A phenylalanine on a helix of the ribonuclease VapC47, from Acidimicrobiaceae, was the landmark of this binding site, its ring set among aliphatic side chains and a few charged ones. The binder was a nanobody of 119 residues. All structures and binding effects here were computed, and experiments would be needed to confirm them.

Target sequence: MIYLDTSALVKLVIDEEESVALIDWLGINADALKVTSQLAHVELIRACNRLDDTLTPFARSLLSGIGSIPITSNVLNIASDLKPYELRSLDSIHLASAISIGSSLSYFVAYDLRLCAAAGEAGFSVESPSRVD

Starting binder: QVKLQESGGGLVQPGESLTLSCAVSVRVDSSWKLGWYRQAPGKQREMVASITVAGGTRYLDSVKGRFTVSRDNTKNTVKLQMNSLKPEDTAIYYCNALDVGSGLFERYWGQGTQVTVSS

Modelled complex:
């Protein structure tokens, strides 16, 4: 499985510098099941509506094509205890959701440096596909 | 199979206009994002413009205000109107489609059409 943080989902909808590399990397890994948190539905749809709500139908289709991890009491308990405590609450829910899946997760895909560092410390293979100079 | 076919490229003078067209061999829905990429010699391929079925558009900063992406739902075509062309716009332009509905993130490319703006 591949966990997609909201920062990765945004790049698939709102084309940014890293979007080409991310799409290409996902193409190499096309057969892997993609998953995210239920939190990403809130974050991504709100981001699209702030920018241009004509992006929102595409964003909803993207979310419907990937797995959604529910925010359970177990996820909340993991998130509450995650170190470092400087990690933002929403980022801790993303990382806790990935931890709740466990060894089935092959990659954690994110672009926030603090979240990437925390995911690496938790033992995940972290990917942030970007342009190669 | 999904096929993309570009047309409308050519050689122009600075300040002139071109319209690129791309025919998409299948009907698209809200899970599709269509657009245009370009690649100049020795450079990486870059997104120029994209459009969703609902009409959401994105542009490369250097072309914003000069280029316009549009769709014709009835003909399954995507167009790029390129105005005020500059020598730095010289590249091969590729039609691109991304379908996210299956979760496989299927990505399709055309063969490309050359745009040359004389210096």
């Amino acid at each position: 499985m591949i966990y997609l943080d909201t920062s990765a989902l945004v790049k698939l909808v709102i084309d940014e510098e890293e979007s080409v590399a991310l799409i290409d990397w996902l193409g190499i890994n096309a057969d892997a099941l993609k998953v995210t948190s239920q939190l990403a539905h809130v974050e991504l749809i709100r981001a699209c509506n702030r920018l241009d709500d004509t992006l929102t139908p595409f964003a909803r289709s993207l979310l419907s094509g990937i797995g959604s991890i529910p925010i359970t009491s177990n996820v909340l308990n993991i998130a509450s205890d995650l170190k470092p405590y400087e990690l933002r609450s929403l980022d801790s829910i993303h990382l806790a959701s990935a931890i709740s899946i466990g060894s089935s997760l092959s990659y954690f895909v994110a672009y926030d440096l603090r979240l990437c560092a925390a995911a690496g410390e938790a033992g995940f293979s972290v990917e942030s596909p970007s342009r190669v100079d | 199979q999904v096929k993309l076919q570009e047309s409308g490229g050519g050689l122009v003078q600075p300040g002139e206009s071109l319209t690129l067209s791309c025919a998409v061999s299948v009907r698209v829905d809200s899970s599709w994002k269509l657009g245009w990429y370009r690649q100049a010699p020795g450079k990486q391929r870059e997104m120029v413009a994209s459009i969703t079925v609902a009409g959401g558009t994105r542009y490369l900063d250097s072309v914003k205000g000069r280029f316009t992406v549009s769709r014709d739902n009835t003909k399954n075509t995507v167009k790029l109107q390129m105005n005020s062309l500059k020598p730095e716009d010289t590249a091969i332009y590729y039609c691109n489609a991304l379908d996210v509905g299956s979760g496989l993130f299927e990505r399709y490319w055309g063969q490309g059409t050359q745009v040359t703006v004389s210096s």

Numbering runs sequentially along each chain rather than by an antibody scheme. The landmark was target F58, contacted at the start by binder K33 in CDR1, T52 in CDR2 and V100 in CDR3. Each trial made substitutions in the template, the best binder so far, and was compared with it.

## Trial 1: CDR2 and CDR3

The predicted affinity of the G55→S, F105→D, R107→I variant came out far behind the template's. Binder F105 had nestled among target L4, L12, L26, K34, L62 and I66, whereas aspartate made only a salt bridge to K34. I107 gave up a salt bridge to target D24, and S55 found no steady partner. Putting a charge in place of a well-packed ring was plausibly the main cost.

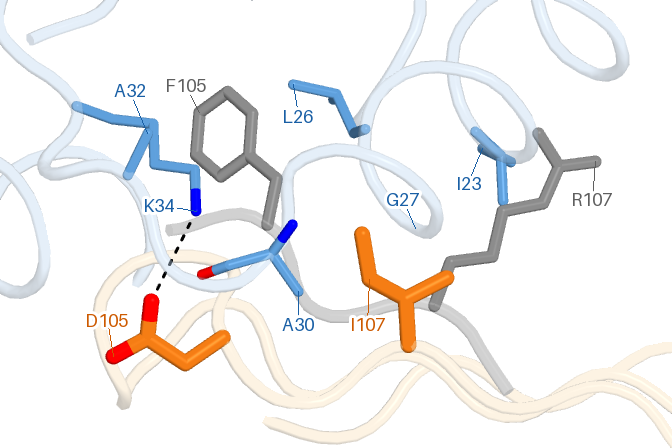
F105→D and R107→I near target I23, L26 and K34, with the old binder laid onto the new pose, old side chains gray, new ones orange and target residues blue. Dashes in these pictures mark polar contacts in a single prediction; the text follows the consensus of the predictions, so the two can differ.

## Trial 2: CDR1 and CDR2

W32→Y with G56→A probably made a far worse binder, by the prediction. Tyrosine only grazed target F58, as tryptophan had. Alanine packed against target T54 and L55, but the hydrogen bonds from binder positions 52 and 56 to T54 disappeared. These modest shifts did not clearly explain so large a drop.

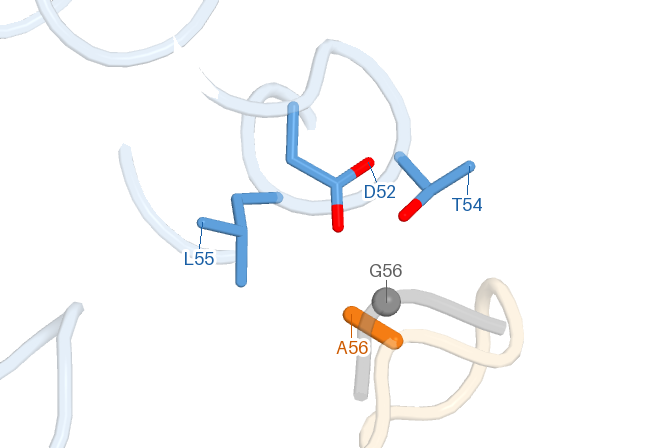
G56→A beside target D52, T54 and L55.

## Trial 3: CDR1 and CDR2

The S30→Q, R58→P variant's affinity was estimated to be far lower than the template's. No reliable binding arrangement emerged. Binder S30 had hydrogen-bonded to target S61, and binder R58 had rested on target I14. Proline lacks a backbone NH and may have distorted the strand leaving CDR2.

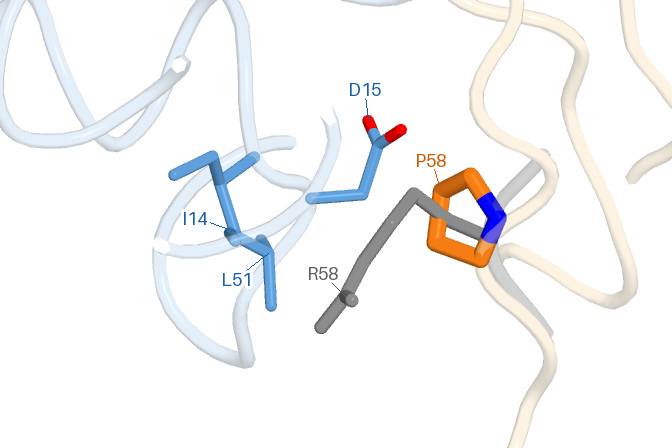
R58→P near target I14, D15 and L51, with the variant laid onto the template's pose.

## Trial 4: CDR1 and CDR2

The binder was altered by S30→T, K33→R and T52→V, and its modelled grip loosened greatly. The complex could not be placed with confidence. Binder K33 had formed a salt bridge with target D15, hydrogen-bonded to the L12 backbone and packed on F58. Arginine kept the charge, but its broader tip may not have fitted, although the other substitutions could also have contributed.

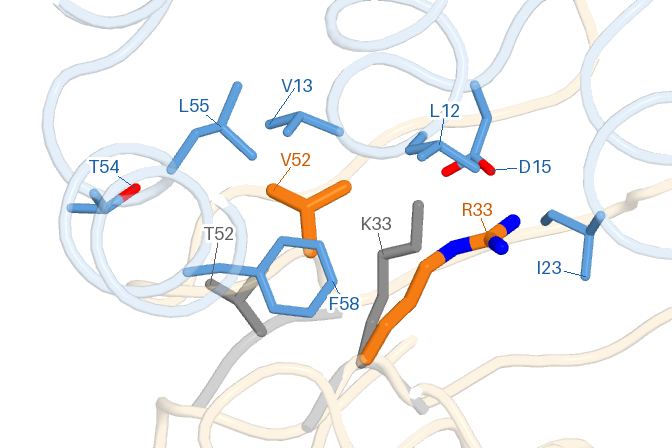
K33→R and T52→V near target L12, D15, T54 and F58, with the variant laid onto the template's pose.

## Trial 5: CDR3

For G101→L, S102→Y and G103→Y, the computed verdict was strongly detrimental. No convincing pose remained. The original small residues had skirted target S61 and G65, with the backbone of binder G103 hydrogen-bonding to target K34. Bulky replacements probably crowded this turn or denied it the backbone angles that glycine allows.

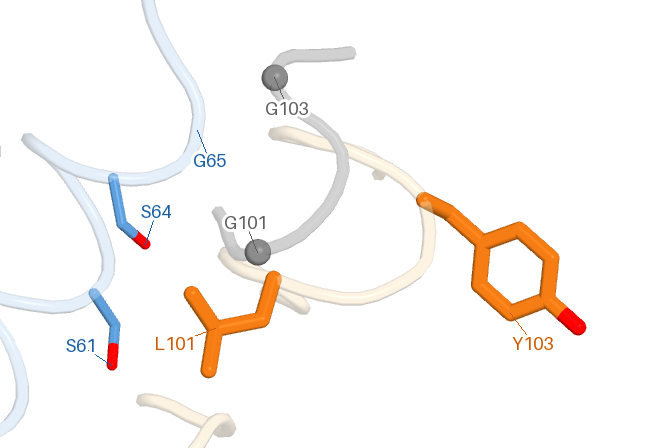
G101→L and G103→Y near target S61, S64 and G65, with the variant laid onto the template's pose.

## Trial 6: all three loops

Set against the template, the S31→R, G56→A, L98→M variant came out far behind in predicted affinity. The binder sat differently, with R31 packing on target F58 and hydrogen-bonding to S61. Binder A56 moved from target T54 to D15, while M98 kept leucine's contact with target I23. The new contacts apparently did not make up for the rearrangement.

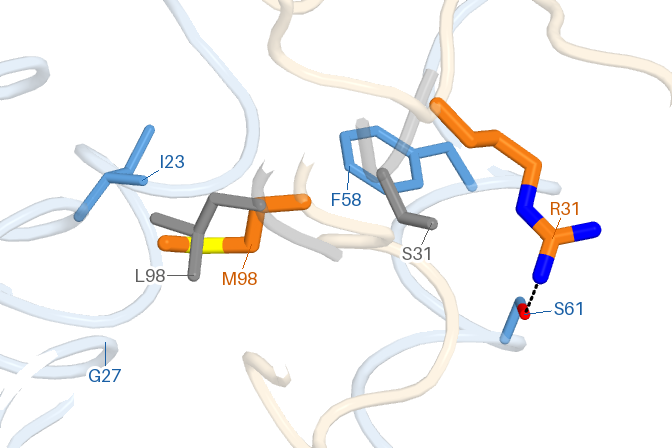
L98→M and S31→R near target I23, F58 and S61, with the old binder laid onto the new pose.

## Trial 7: CDR1 and CDR3

S31→K, W32→Y and L98→M together were predicted to be a neutral change, and the template stayed. The pose shifted here too. Binder K31 only brushed target F58 and Y32 had no steady contact, while M98 lay against target I23 and G27. Flexible, hydrophobic methionine seemed an acceptable stand-in for leucine.

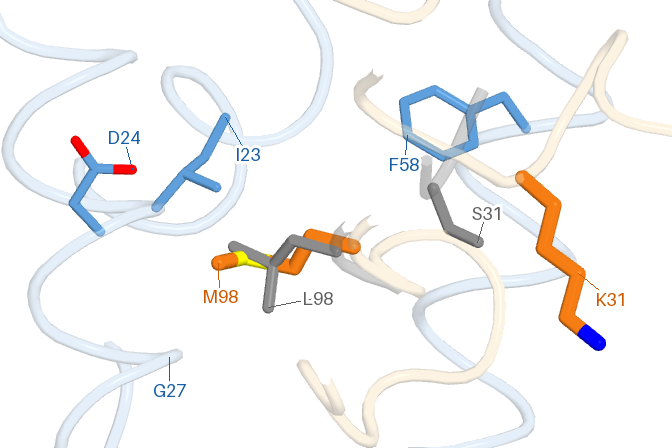
L98→M and S31→K near target I23, G27 and F58, with the old binder laid onto the new pose.

## Trial 8: CDR2

The affinity of the A54→V, G55→D variant was estimated to fall far below the template's. Valine retained alanine's contact with target T54 but lost P57, and aspartate found no lasting partner. Binder T52 also let go of target T54 and F58, suggesting that the larger side chains had unseated the loop.

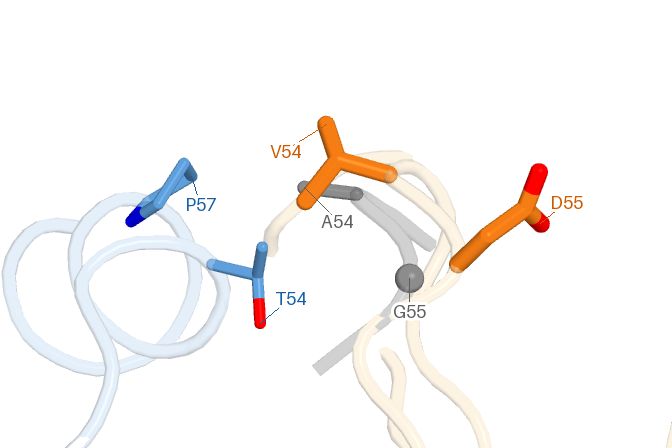
A54→V and G55→D beside target T54 and P57.

## Trial 9: CDR1 and CDR2

S30→D and A54→R greatly loosened the binder's predicted hold. In an altered pose, D30 lacked serine's hydrogen bond to target S61, and R54 lay on target I14 and L55 instead of T54 and P57. Arginine may have been too long for the spot that alanine had occupied.

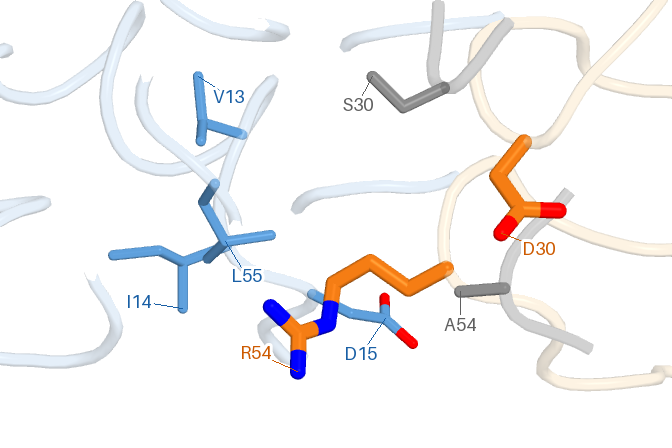
A54→R and S30→D with target I14, D15 and L55, the old binder laid onto the new pose.

## Trial 10: CDR1 and CDR3

The S31→I, F105→Y variant was computed to be detrimental. The pose changed, and binder I31 made no steady contact. Tyrosine kept target L26 and K34 but lost L4, L12, L62 and I66. Its hydroxyl would be costly to bury among those hydrocarbon side chains, which could explain the retreat.

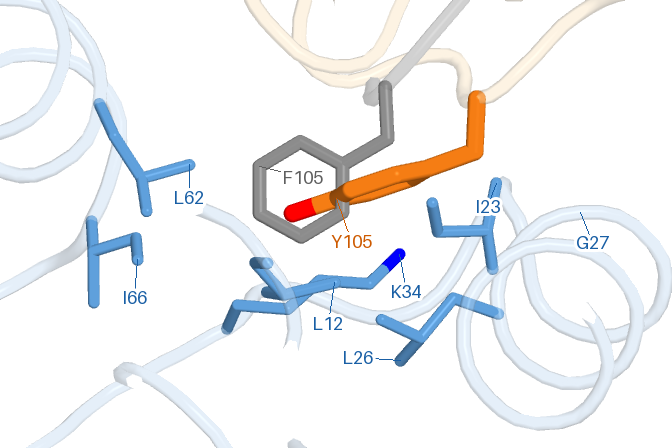
F105→Y with target L12, L26, K34, L62 and I66.

## Trial 11: CDR2

With T52→K and A54→N, predicted affinity came out far behind the template's. No dependable complex was found. The original short side chains had fitted against target T54, P57 and F58, and larger polar ones probably could not lie as close.

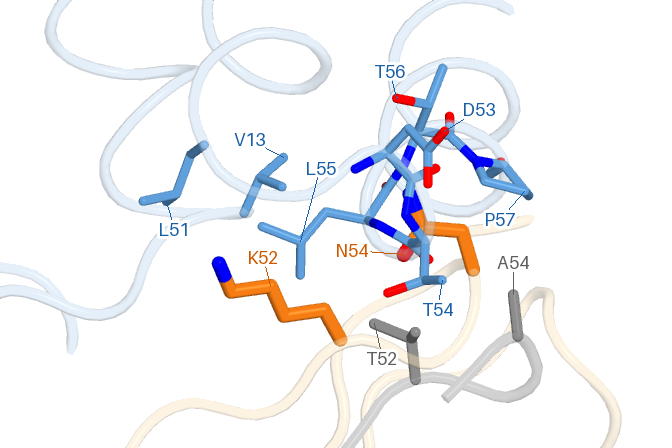
T52→K and A54→N near target T54, L55 and P57, with the variant laid onto the template's pose.

## Trial 12: CDR3

G103→S with R107→W was probably a neutral change in the modelling, and neither was kept. Serine lost the backbone hydrogen bond to target K34, while tryptophan still packed on target I23 but had no salt bridge to D24. Binder L98 gained contact with target F58, and F105 lost L4. Neither polar bond appeared indispensable.

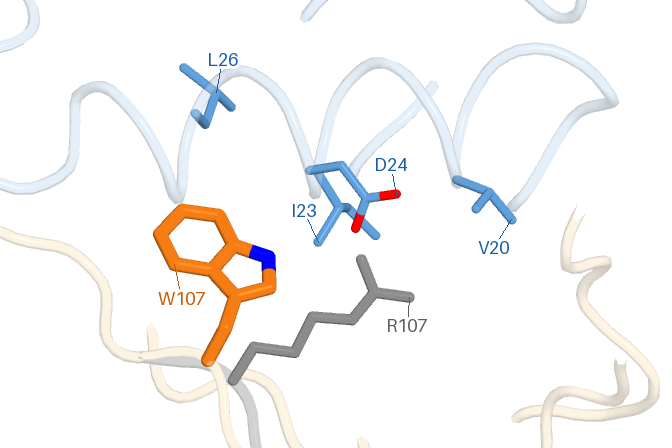
R107→W beside target V20, I23, D24 and L26.

## Trial 13: CDR1 and CDR2

The S30→D, G56→A variant's affinity was estimated to be higher than the template's, and both substitutions were carried forward. Binder D30 traded the hydrogen bond to target S61 for packing on P57. A56 laid its methyl group against target T54 and L55, while CDR2 lost hydrogen bonds to T54. Trial 2 had shown the same CDR2 changes with the opposite outcome, so these contacts alone did not explain the gain.

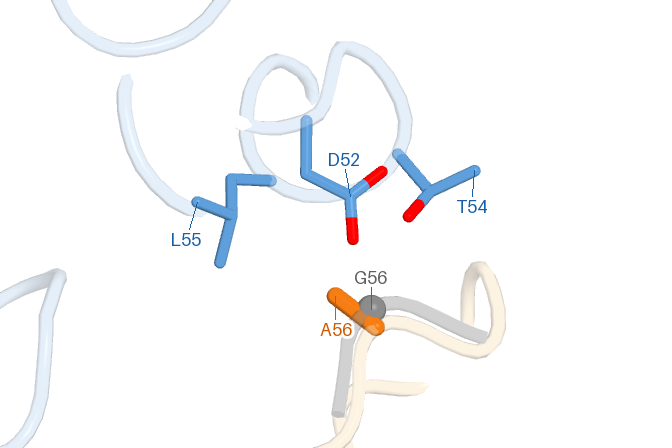
G56→A beside target D52, T54 and L55.

## Trial 14: CDR1 and CDR3

The new template was altered by K33→I, G101→T and S102→Q, and its modelled grip became far looser. No trustworthy pose resulted. Isoleucine could supply neither lysine's salt bridge to target D15 nor its hydrogen bonds to the L12 and V13 backbone. Enlarging the CDR3 turn beside target G65 may have added to the cost.

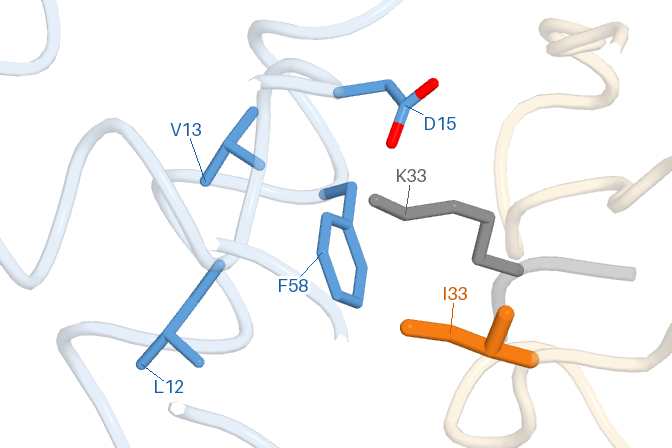
K33→I near target L12, V13, D15 and F58.

## Trial 15: CDR1 and CDR3

For K33→I, L104→Y and F105→I, the prediction was strongly detrimental. Again the binder had no well-defined placement. Its L104 had hardly reached target A30, but K33 and F105 had both been extensively engaged. Losing the lysine's charge along with the ring among target L12, L26 and L62 probably removed two anchors at once.

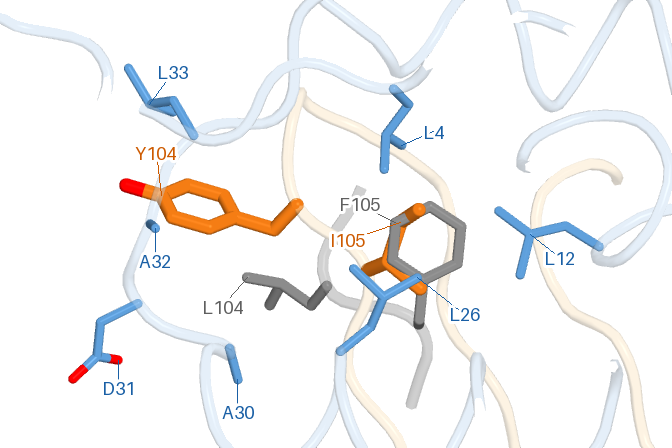
F105→I and L104→Y near target L4, L12, L26 and A30.

## Trial 16: CDR3

The predicted affinity of the L98→F, R107→Q variant came out ahead, making it the template. Leucine had packed only on target I23, whereas phenylalanine also reached L12 and F58. Glutamine stayed on target I23 and replaced the D24 salt bridge with a hydrogen bond. Binder F105 regained target L4, though G103 lost its bond to K34. Fuller hydrophobic packing was a plausible cause, but neither substitution was tested alone.

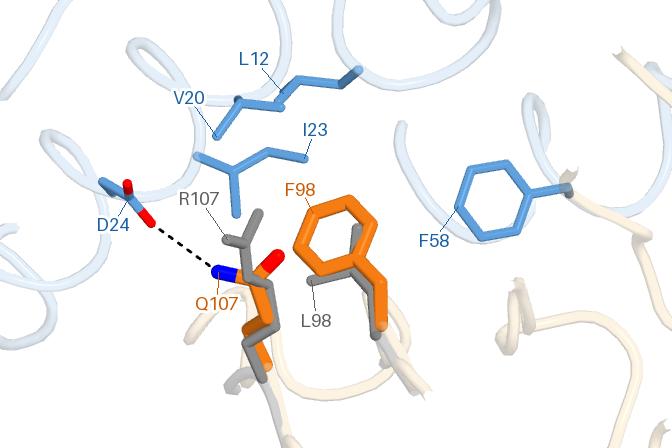
R107→Q and L98→F with target L12, I23, D24 and F58.

## Trial 17: all three loops

S31→R, A56→R and V100→G probably gave a far worse binder, according to the model. Binder V100 had packed on target F58, S61 and L62, which glycine scarcely touched. R56 lost target L55, R31 added little, and binder K33 lost its hydrogen bond to target L12. Removing the valine likely left a gap beside F58.

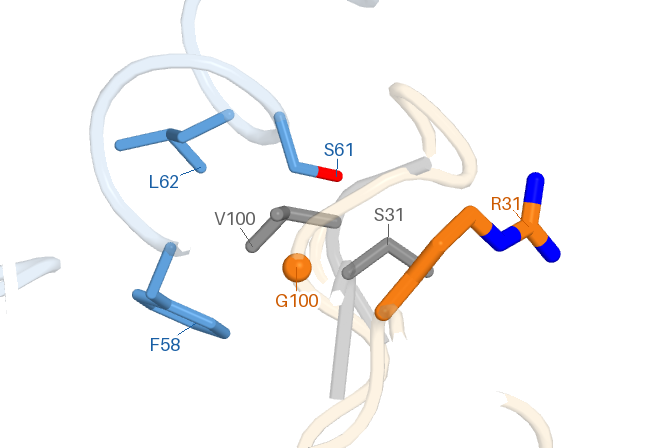
V100→G and S31→R near target F58, S61 and L62.

## Trial 18: CDR1 and CDR2

The W32→Y, T52→V, R58→N variant's affinity was estimated to be higher than the template's, and all three were kept. Binder N58 hydrogen-bonded to the backbone of target D15, which arginine had only skimmed. V52 maintained the packing on target F58, and Y32 remained peripheral. Threonine had already lost its hydrogen bond in this template, so similarly shaped valine probably cost little. Binder A54 and A56 regained interactions with target T54, as did G103 with K34.

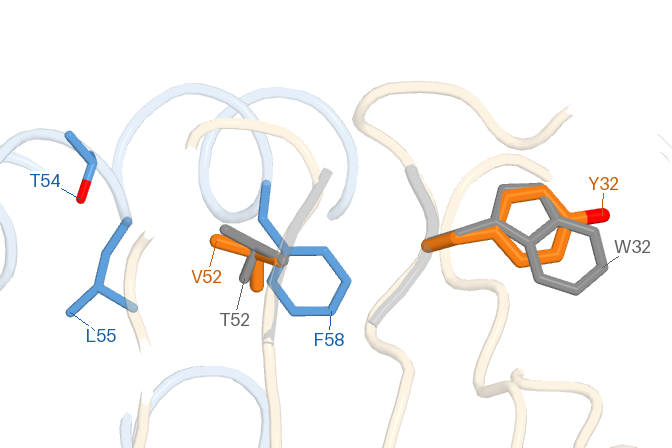
T52→V and W32→Y near target T54, L55 and F58.

## What the target wanted

The trial 18 design was the best overall, with a confidently modelled interface and far better predicted binding than the start. It carried S30→D, W32→Y, T52→V, G56→A, R58→N, L98→F and R107→Q.

Final binder: QVKLQESGGGLVQPGESLTLSCAVSVRVDDSYKLGWYRQAPGKQREMVASIVVAGATNYLDSVKGRFTVSRDNTKNTVKLQMNSLKPEDTAIYYCNAFDVGSGLFEQYWGQGTQVTVSS

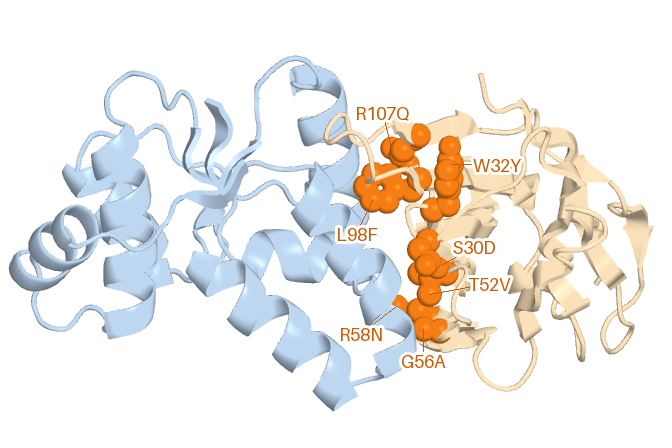
The final complex, with the target pale blue, the binder pale orange and side chains that differ from the start as orange spheres.

The predictions favored a hydrophobic core, with binder F105 among target L4, L12, L26, L62 and I66, and binder F98, V100 and V52 around target F58. Beside it they favored lysine at binder position 33, paired with target D15, which binder S50 and N58 also hydrogen-bonded. Small residues suited binder positions 54 to 56, near target T54, and the turn at 101 to 103. Position 107 accepted varied side chains that packed on target I23.

The predictions went against replacing binder K33, adding polarity at 105, removing the side chain at 100, placing proline at 58 or crowding either turn. Because substitutions always came in groups, these preferences remained inferences, and some depended on context: G56→A, W32→Y, S30→D and T52→V each appeared in both favored and disfavored designs.